The starting design was an 86-residue helical minibinder that lay against a bacterial stress responsive A/B barrel domain, covering a helical stretch of the target and reaching its strands with the end of the chain. All structures and binding outcomes described here came from prediction, not from measurement.

Target sequence: MKAPPKIMIYHLVWFKLNEEISRDEIAELEANLKEMTPQIPQIIELEAGEDFSGRSRGFSFGLSVKFASREDSQIYDKHEAHQAFIAKSRKFWTDVMALDFEV

Starting binder: NNDEEEDERMLRVLARLFEEDAEVRRAAEDIMRVKGYSEEEVRKALLIIFKVAGRIGLFKEALSSEEGYERFRREVLQSLEDILAI

Predicted structure:
């Protein structure tokens, strides 16, 4: 018997990085995401990287986070490790956009 | 201990700020509505962000002068924007 389809939540974030951001600073941003991820069991998958298309209107760094449910995404939102990521990393961006959708 | 006392002091200052400042209260209420936080959870998130950033002491400046109040208020608003978006 097959299990019912799993509801999946995608949390997408676009960061407008500081104009003069260095390669070392981008690596630190990526390292902060890697530090956060194992602390939050509700994260099914997290991927991040720089835009290569030139079509992002200056939002040059993307983040995709996948959850099993809306409840799991709320646990992520409130998680201390997520808040620590914000605290350590907000110096690297001047703006941010987010989009959540259900599949 | 001293760290726990400081944490509690900051949480009380945030509670007062949420009551007294309409812009800060509205930003916190947006997080509660959109992301399902309680008010206490919003204040805890701010505490953690300020502690990790090494800026927990800014609340003391808010108690000392008008300029200190504005700096603390601005940092709180920026943090609330980040919490809502990320």
């Amino acid at each position: 018997m097959k299990a019912p389809p799993k509801i999946m939540i995608y949390h997408l974030v676009w960061f407008k990085l500081n104009e003069e951001i260095s390669r070392d600073e981008i690596a630190e941003l990526e390292a902060n995401l890697k530090e956060m991820t194992p602390q939050i069991p509700q994260i099914i998958e997290l991927e991040a990287g720089e835009d290569f298309s030139g079509r992002s209107r200056g939002f040059s760094f993307g983040l995709s986070v996948k959850f099993a449910s809306r409840e799991d995404s709320q646990i992520y939102d409130k998680h201390e490790a997520h808040q620590a990521f914000i605290a350590k990393s907000r110096k690297f961006w001047t703006d941010v956009m987010a989009l959540d959708f259900e599949v | 201990n001293n760290d726990e006392e400081e944490d509690e002091r900051m949480l009380r200052v945030l509670a007062r700020l949420f009551e007294e400042d309409a812009e800060v209260r509205r930003a916190a209420e947006d997080i509660m509505r959109v992301k399902g936080y309680s008010e206490e959870e919003v204040r805890k998130a701010l505490l953690i962000i300020f502690k990790v950033a090494g800026r927990i002491g800014l609340f003391k400046e808010a108690l000392s002068s008008e300029e200190g109040y504005e700096r603390f208020r601005r940092e709180v608003l920026q943090s609330l924007e980040d919490i809502l978006a990320i």

At one end of the interface, binder Lys35, Gly36, Tyr37 and Glu41 gathered around target Asp77 and Lys78. In the middle, the binder's third helix laid Ala45, Ile48, Ile49 and Val52 along the target surface from Glu80 to Lys88. Its fifth helix met target Arg90 with Glu75, Ser79 and Asp82. The binder's terminal Ile86 nestled among target Phe15, Trp93, Val96 and the target's own Ile86, while its backbone hydrogen-bonded to target His11 and His82.

The first step put arginine in place of binder Tyr37 and serine in place of Ile86, and predicted affinity was far lower. No reliable bound arrangement emerged. Arginine may have been repelled by target Lys78, and serine would offer little to a hydrophobic pocket, but neither effect was isolated.

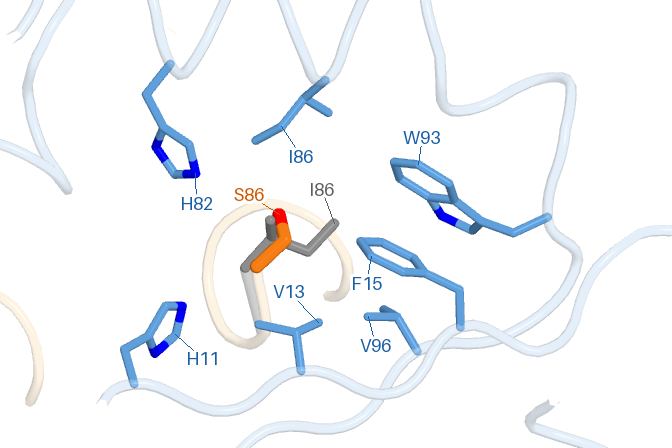
Serine in place of binder Ile86 near target Phe15, Trp93 and Val96, with the old side chain gray, the new one orange and target residues blue. In every panel, a dashed line is a polar contact in that particular model; the text counts only contacts that most of the models share.

Glutamate in place of Tyr37, with serine in place of Ala85, was predicted to destabilize the complex. Glutamate still touched target Lys78 but lost tyrosine's packing and hydrogen bond with Asp77, perhaps because two acids make poor neighbors. Serine kept the contact with target Val96. The starting design remained the baseline.

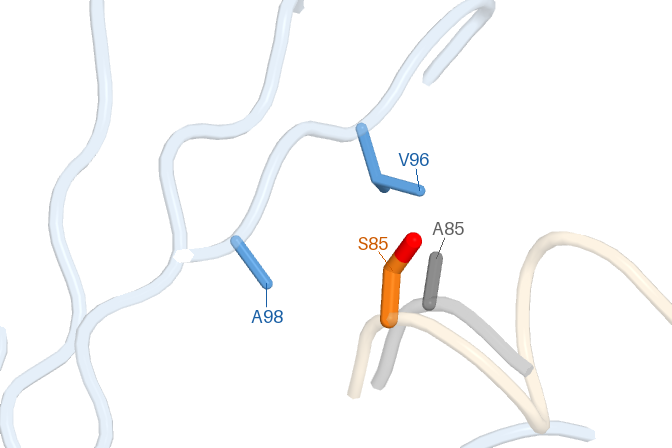
Serine in place of binder Ala85, beside target Val96 and Ala98.

Next came phenylalanine in place of both Tyr37 and Asp82, which gave higher predicted affinity and became the baseline. Binder Phe37 lost the hydroxyl's hydrogen bond but still rested against target Asp77 and Lys78. Phe82 exchanged a salt bridge to target Arg90 for packing against Arg90 and Trp93. Exposed salt bridges compete with water, so burying a ring may have been worth more, though the gain belonged to the pair.

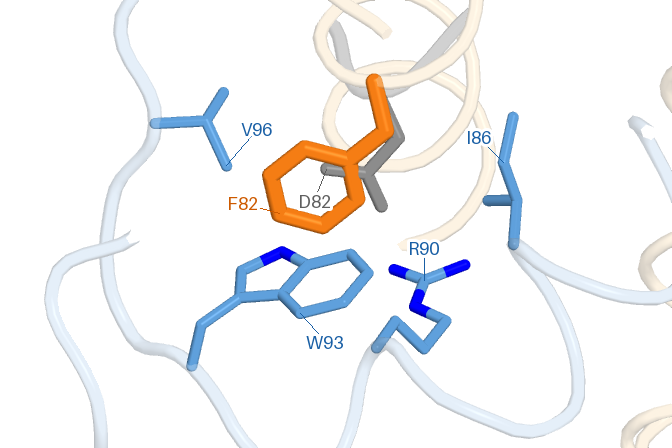
Phenylalanine in place of binder Asp82, with target Ile86, Arg90, Trp93 and Val96.

With glutamate in place of Val52 and glycine in place of Ser79, predicted affinity fell far below the baseline. Glutamate kept valine's contacts with target Ala84 and Ala87 but lost Lys88, leaving a charge against nonpolar surface. Glycine gave up the hydrogen bond to target Arg90 and may also have loosened its helix.

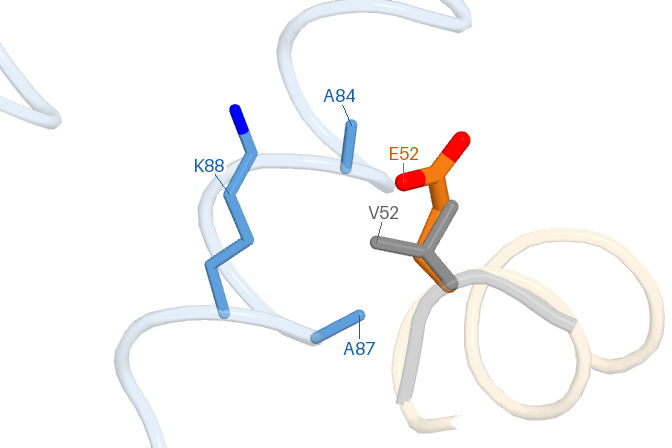
Glutamate in place of binder Val52, with target Ala84, Ala87 and Lys88.

Leucine in place of Ala85 was predicted to stabilize the complex and was carried forward. Alanine had only grazed the target's strands, whereas leucine settled onto Val96 and Ala98, probably filling spare hydrophobic space. Nearby, binder Phe82 gained contact with target Ile86, and the terminal backbone added a hydrogen bond to target Tyr76.

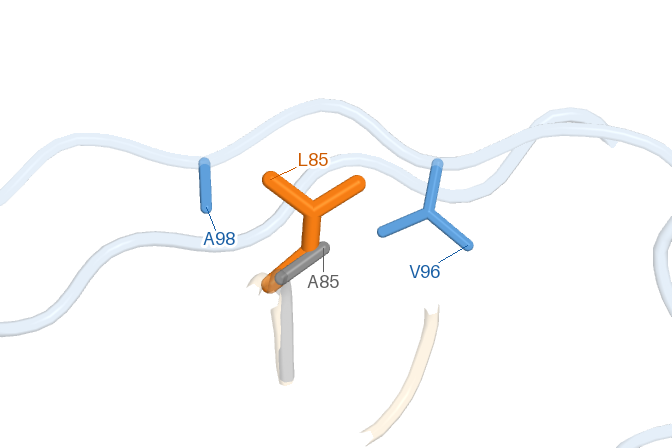
Leucine in place of binder Ala85, beside target Val96 and Ala98.

Glycine in place of Ala53 left predicted affinity about the same, and alanine stayed. Both residues merely brushed target Ala87, so the methyl group apparently contributed little in this baseline.

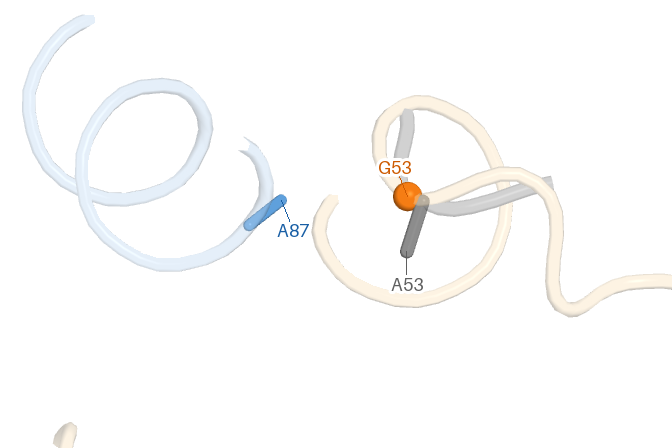
Glycine in place of binder Ala53, near target Ala87.

The following step, arginine in place of Glu81, made no appreciable difference to predicted affinity and was not kept. Glutamate had sat near the similarly charged target Asp95, while arginine formed a salt bridge with it and a hydrogen bond to the backbone of target Val96. These favorable-looking contacts did not explain the result, although the cost of desolvating and ordering a long side chain may have offset them.

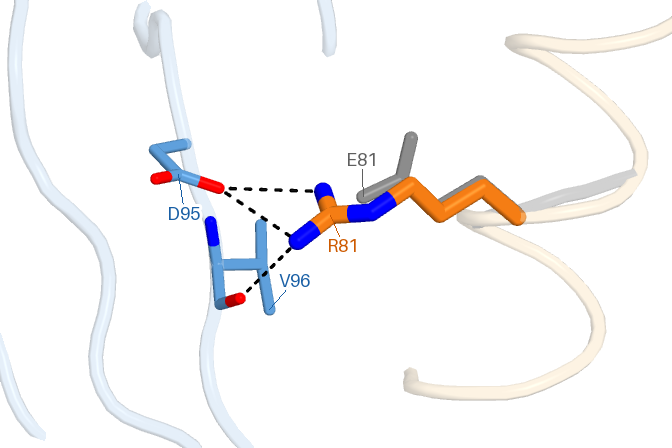
Arginine in place of binder Glu81, with target Asp95 and Val96.

Threonine in place of Ile48, together with phenylalanine in place of Ser79, raised predicted affinity, and both joined the baseline. Threonine kept contact with target Gln83 but no longer reached Glu80. Phenylalanine lay against target Arg90 where serine had hydrogen-bonded, and an aromatic face generally suits arginine's flat, charged group. Binder Ala53 also closed onto target Ala87, while binder Arg55 came near Arg90. Neither replacement was tested alone.

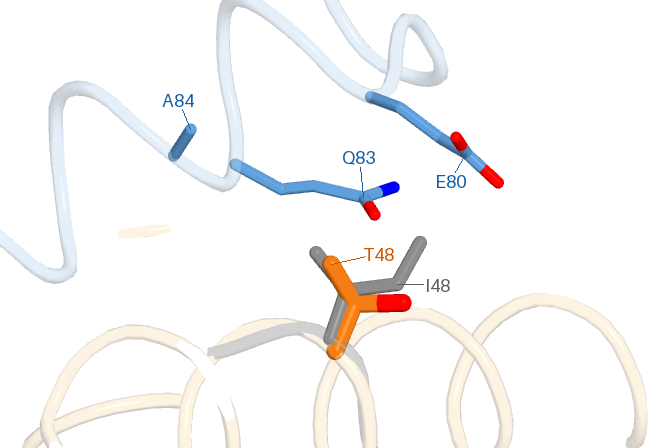
Threonine in place of binder Ile48, with target Glu80, Gln83 and Ala84.

Predicted affinity was essentially unchanged with leucine in place of Arg55, so the baseline held. Leucine removed a positive charge from beside target Arg90 but scarcely reached that residue, suggesting that the repulsion had been mild and that little packing was gained.

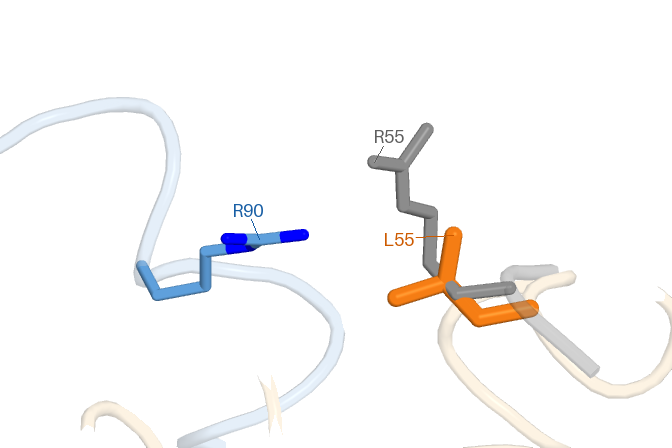
Leucine in place of binder Arg55, near target Arg90.

Tyrosine in place of Phe79 and arginine in place of Leu85 together lowered predicted affinity. Tyrosine met target Arg90 as phenylalanine had, whereas arginine retained target Val96 but lost Ala98. A charged residue on that nonpolar patch was a plausible cause, though a cost from the added hydroxyl could not be excluded.

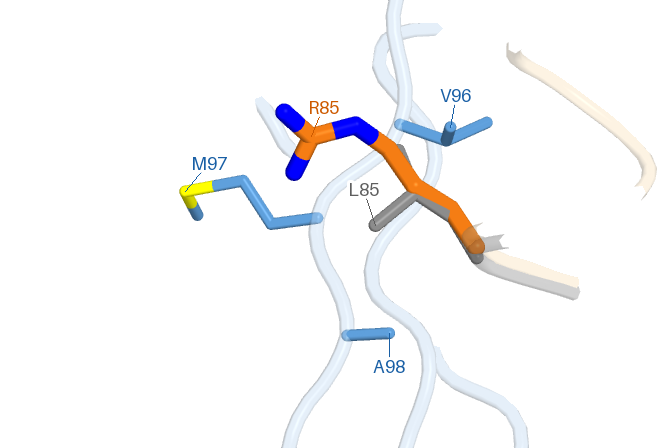
Arginine in place of binder Leu85, with target Val96, Met97 and Ala98.

Proline in place of Lys35, combined with histidine in place of Arg55, was predicted to destabilize the complex greatly. Proline touched target Gln74 and gave up lysine's salt bridge to Asp77. Binder Phe37 also lost target Asp77, and binder Glu41 lost its bridge to target Lys78, as though proline had distorted this whole corner. Histidine made only glancing contact with target Arg90.

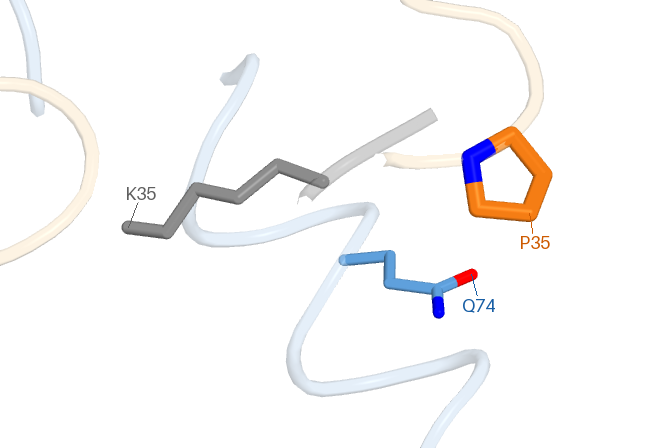
Proline in place of binder Lys35 near target Gln74, with the old binder laid onto the new pose.

Proline in place of Arg55 gave lower predicted affinity. It removed the like charge near target Arg90 and made no lasting target contact. Since leucine had removed that charge without penalty, the likelier problem was the backbone: proline lacks the amide hydrogen used in helical bonding and may have disturbed the binder's fourth helix.

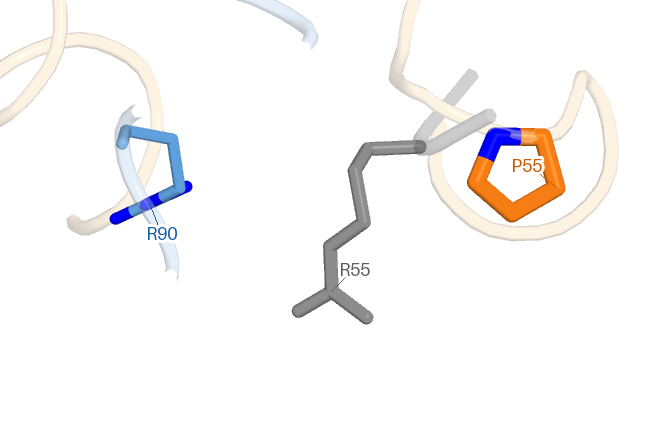
Proline in place of binder Arg55, near target Arg90.

Another step put isoleucine in place of Phe82 and tryptophan in place of binder Ile86, and predicted affinity dropped sharply. Binder Ile82 kept target Ile86 and Arg90 but lost Trp93 and Val96. Tryptophan reached new target residues, including Val13 and Leu63, yet lost the backbone hydrogen bonds to Tyr76 and His82. The bulky ring may have unseated the terminus, a reminder that touching more residues need not mean fitting better.

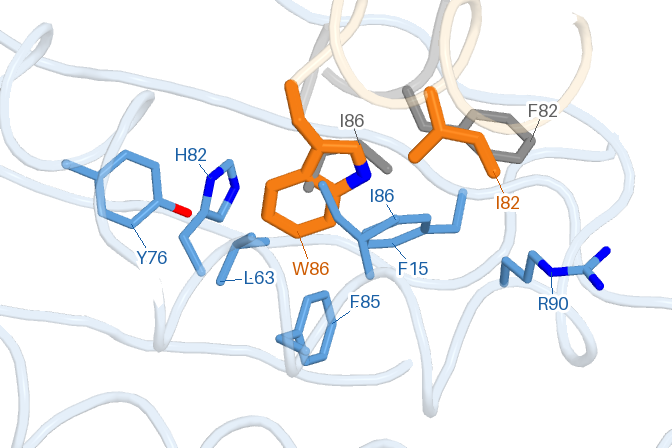
Tryptophan in place of binder Ile86 and isoleucine in place of Phe82, with target residues including Phe15, Leu63, Tyr76, His82 and Arg90.

Tryptophan in place of Ile49, with leucine in place of Ala53, was predicted to destabilize the complex severely. Tryptophan traded packing against target Gln83 for a hydrogen bond and reached target Ile86, but leucine hardly met target Ala87, where alanine had fitted. Binder Glu75 and Phe79 both lost target Arg90, suggesting that the extra bulk wedged the surfaces apart.

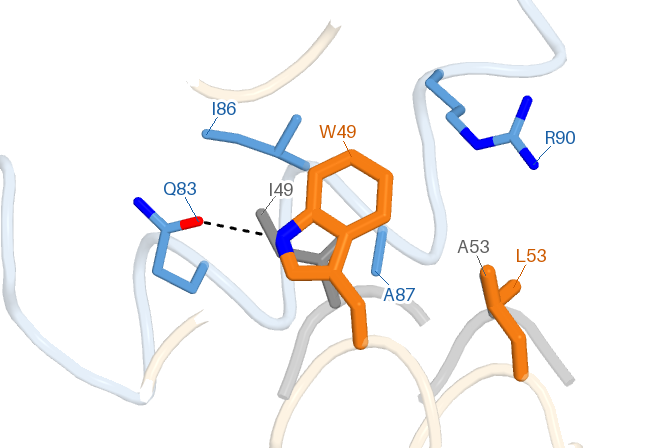
Tryptophan in place of binder Ile49 and leucine in place of Ala53, with target Gln83, Ile86, Ala87 and Arg90.

With arginine in place of Glu41 and asparagine in place of Ile83, predicted affinity was far lower, and the binder could not be placed with confidence. Reversing the charge that had paired with target Lys78 would be expected to cause repulsion. Binder Ile83 had only skimmed target Ile86, but it may have supported the binder's own fold.

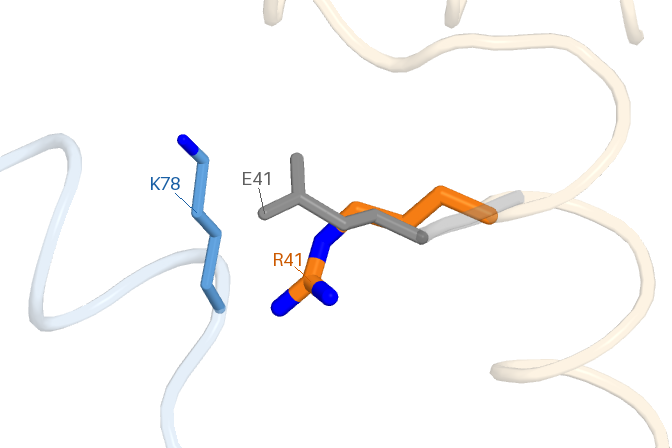
Arginine in place of binder Glu41, near target Lys78.

Histidine in place of Glu41 and glutamine in place of Ala53 produced much lower predicted affinity. Histidine lost the salt bridge to target Lys78 and found no steady partner. Glutamine kept contact with target Ala87 and added a hydrogen bond to its backbone, but binder Glu75 lost its bridge to target Arg90. Either the missing acid or crowding at position 53 could have been responsible.

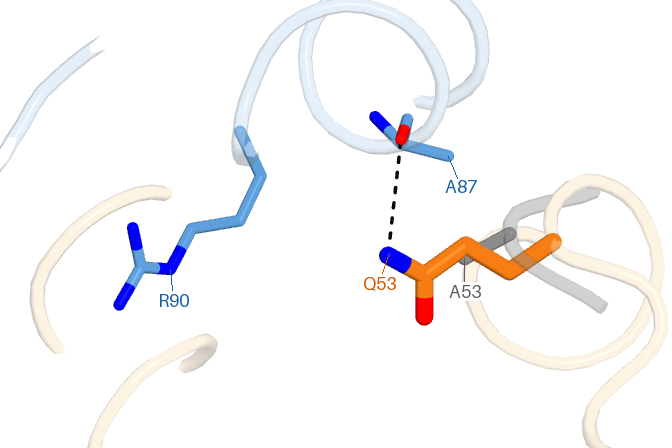
Glutamine in place of binder Ala53, with target Ala87 and Arg90.

Leucine in place of Ala45, alongside isoleucine in place of Leu85, was predicted to destabilize the complex strongly. Binder Leu45 touched target Lys78 as well as Gln83, while the backbone hydrogen bond from binder Gly36 to Lys78 disappeared, possibly through crowding. Isoleucine kept target Val96 and Ala98 and added Met97, but the neighboring binder Ile86 lost target Phe85.

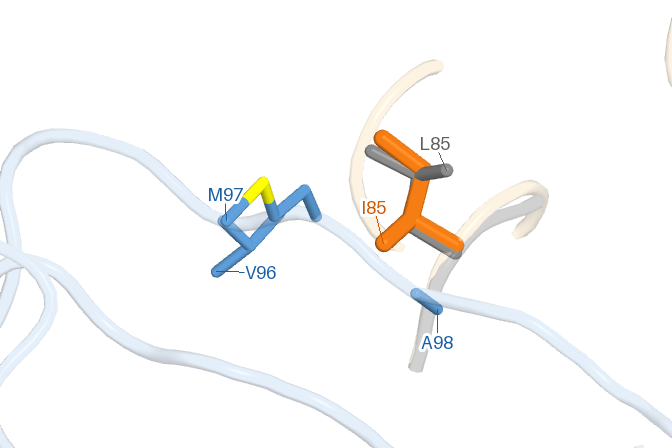
Isoleucine in place of binder Leu85, with target Val96, Met97 and Ala98.

The best design overall was therefore the baseline set at the eighth step, with far higher predicted affinity than the start and a confidently modelled interface. It carried phenylalanine in place of Tyr37, Ser79 and Asp82, threonine in place of Ile48, and leucine in place of Ala85.

Final binder: NNDEEEDERMLRVLARLFEEDAEVRRAAEDIMRVKGFSEEEVRKALLTIFKVAGRIGLFKEALSSEEGYERFRREVLQFLEFILLI

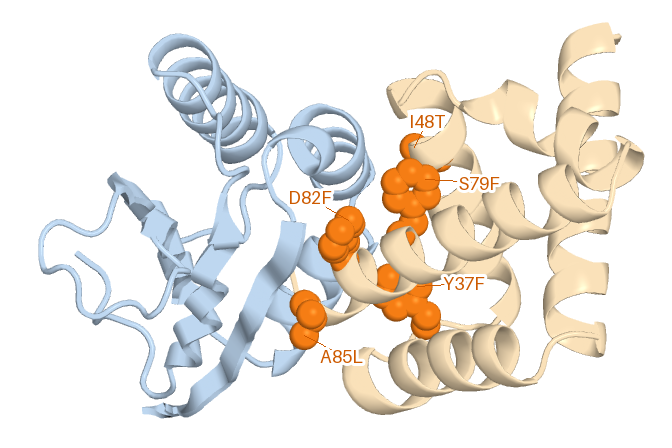
The whole final complex, with the target pale blue, the binder pale orange and side chains that differ from the start as orange spheres.

Taken together, the predictions favored a binder with a hydrophobic C-terminal end: phenylalanines at positions 79 and 82 against target Arg90, the latter also reaching Trp93; leucine at 85 over target Val96 and Ala98; and isoleucine at 86 in the pocket by target Phe15, with its backbone hydrogen bonds intact. Only the leucine's benefit was shown by a single replacement. At the other end, they favored lysine at 35 and glutamate at 41 to complement target Asp77 and Lys78, with an aromatic ring at 37. Between these regions, they favored modest, uncharged side chains at binder positions 45, 48, 49, 52 and 53.

Relieving like charges at binder positions 55 and 81 brought no predicted gain. The predictions disfavored proline in the interface helices and, on the evidence of paired replacements, added bulk or charge in the central contact, loss of the acid at 41, a charge at 85, and either a small polar residue or a very large one at 86.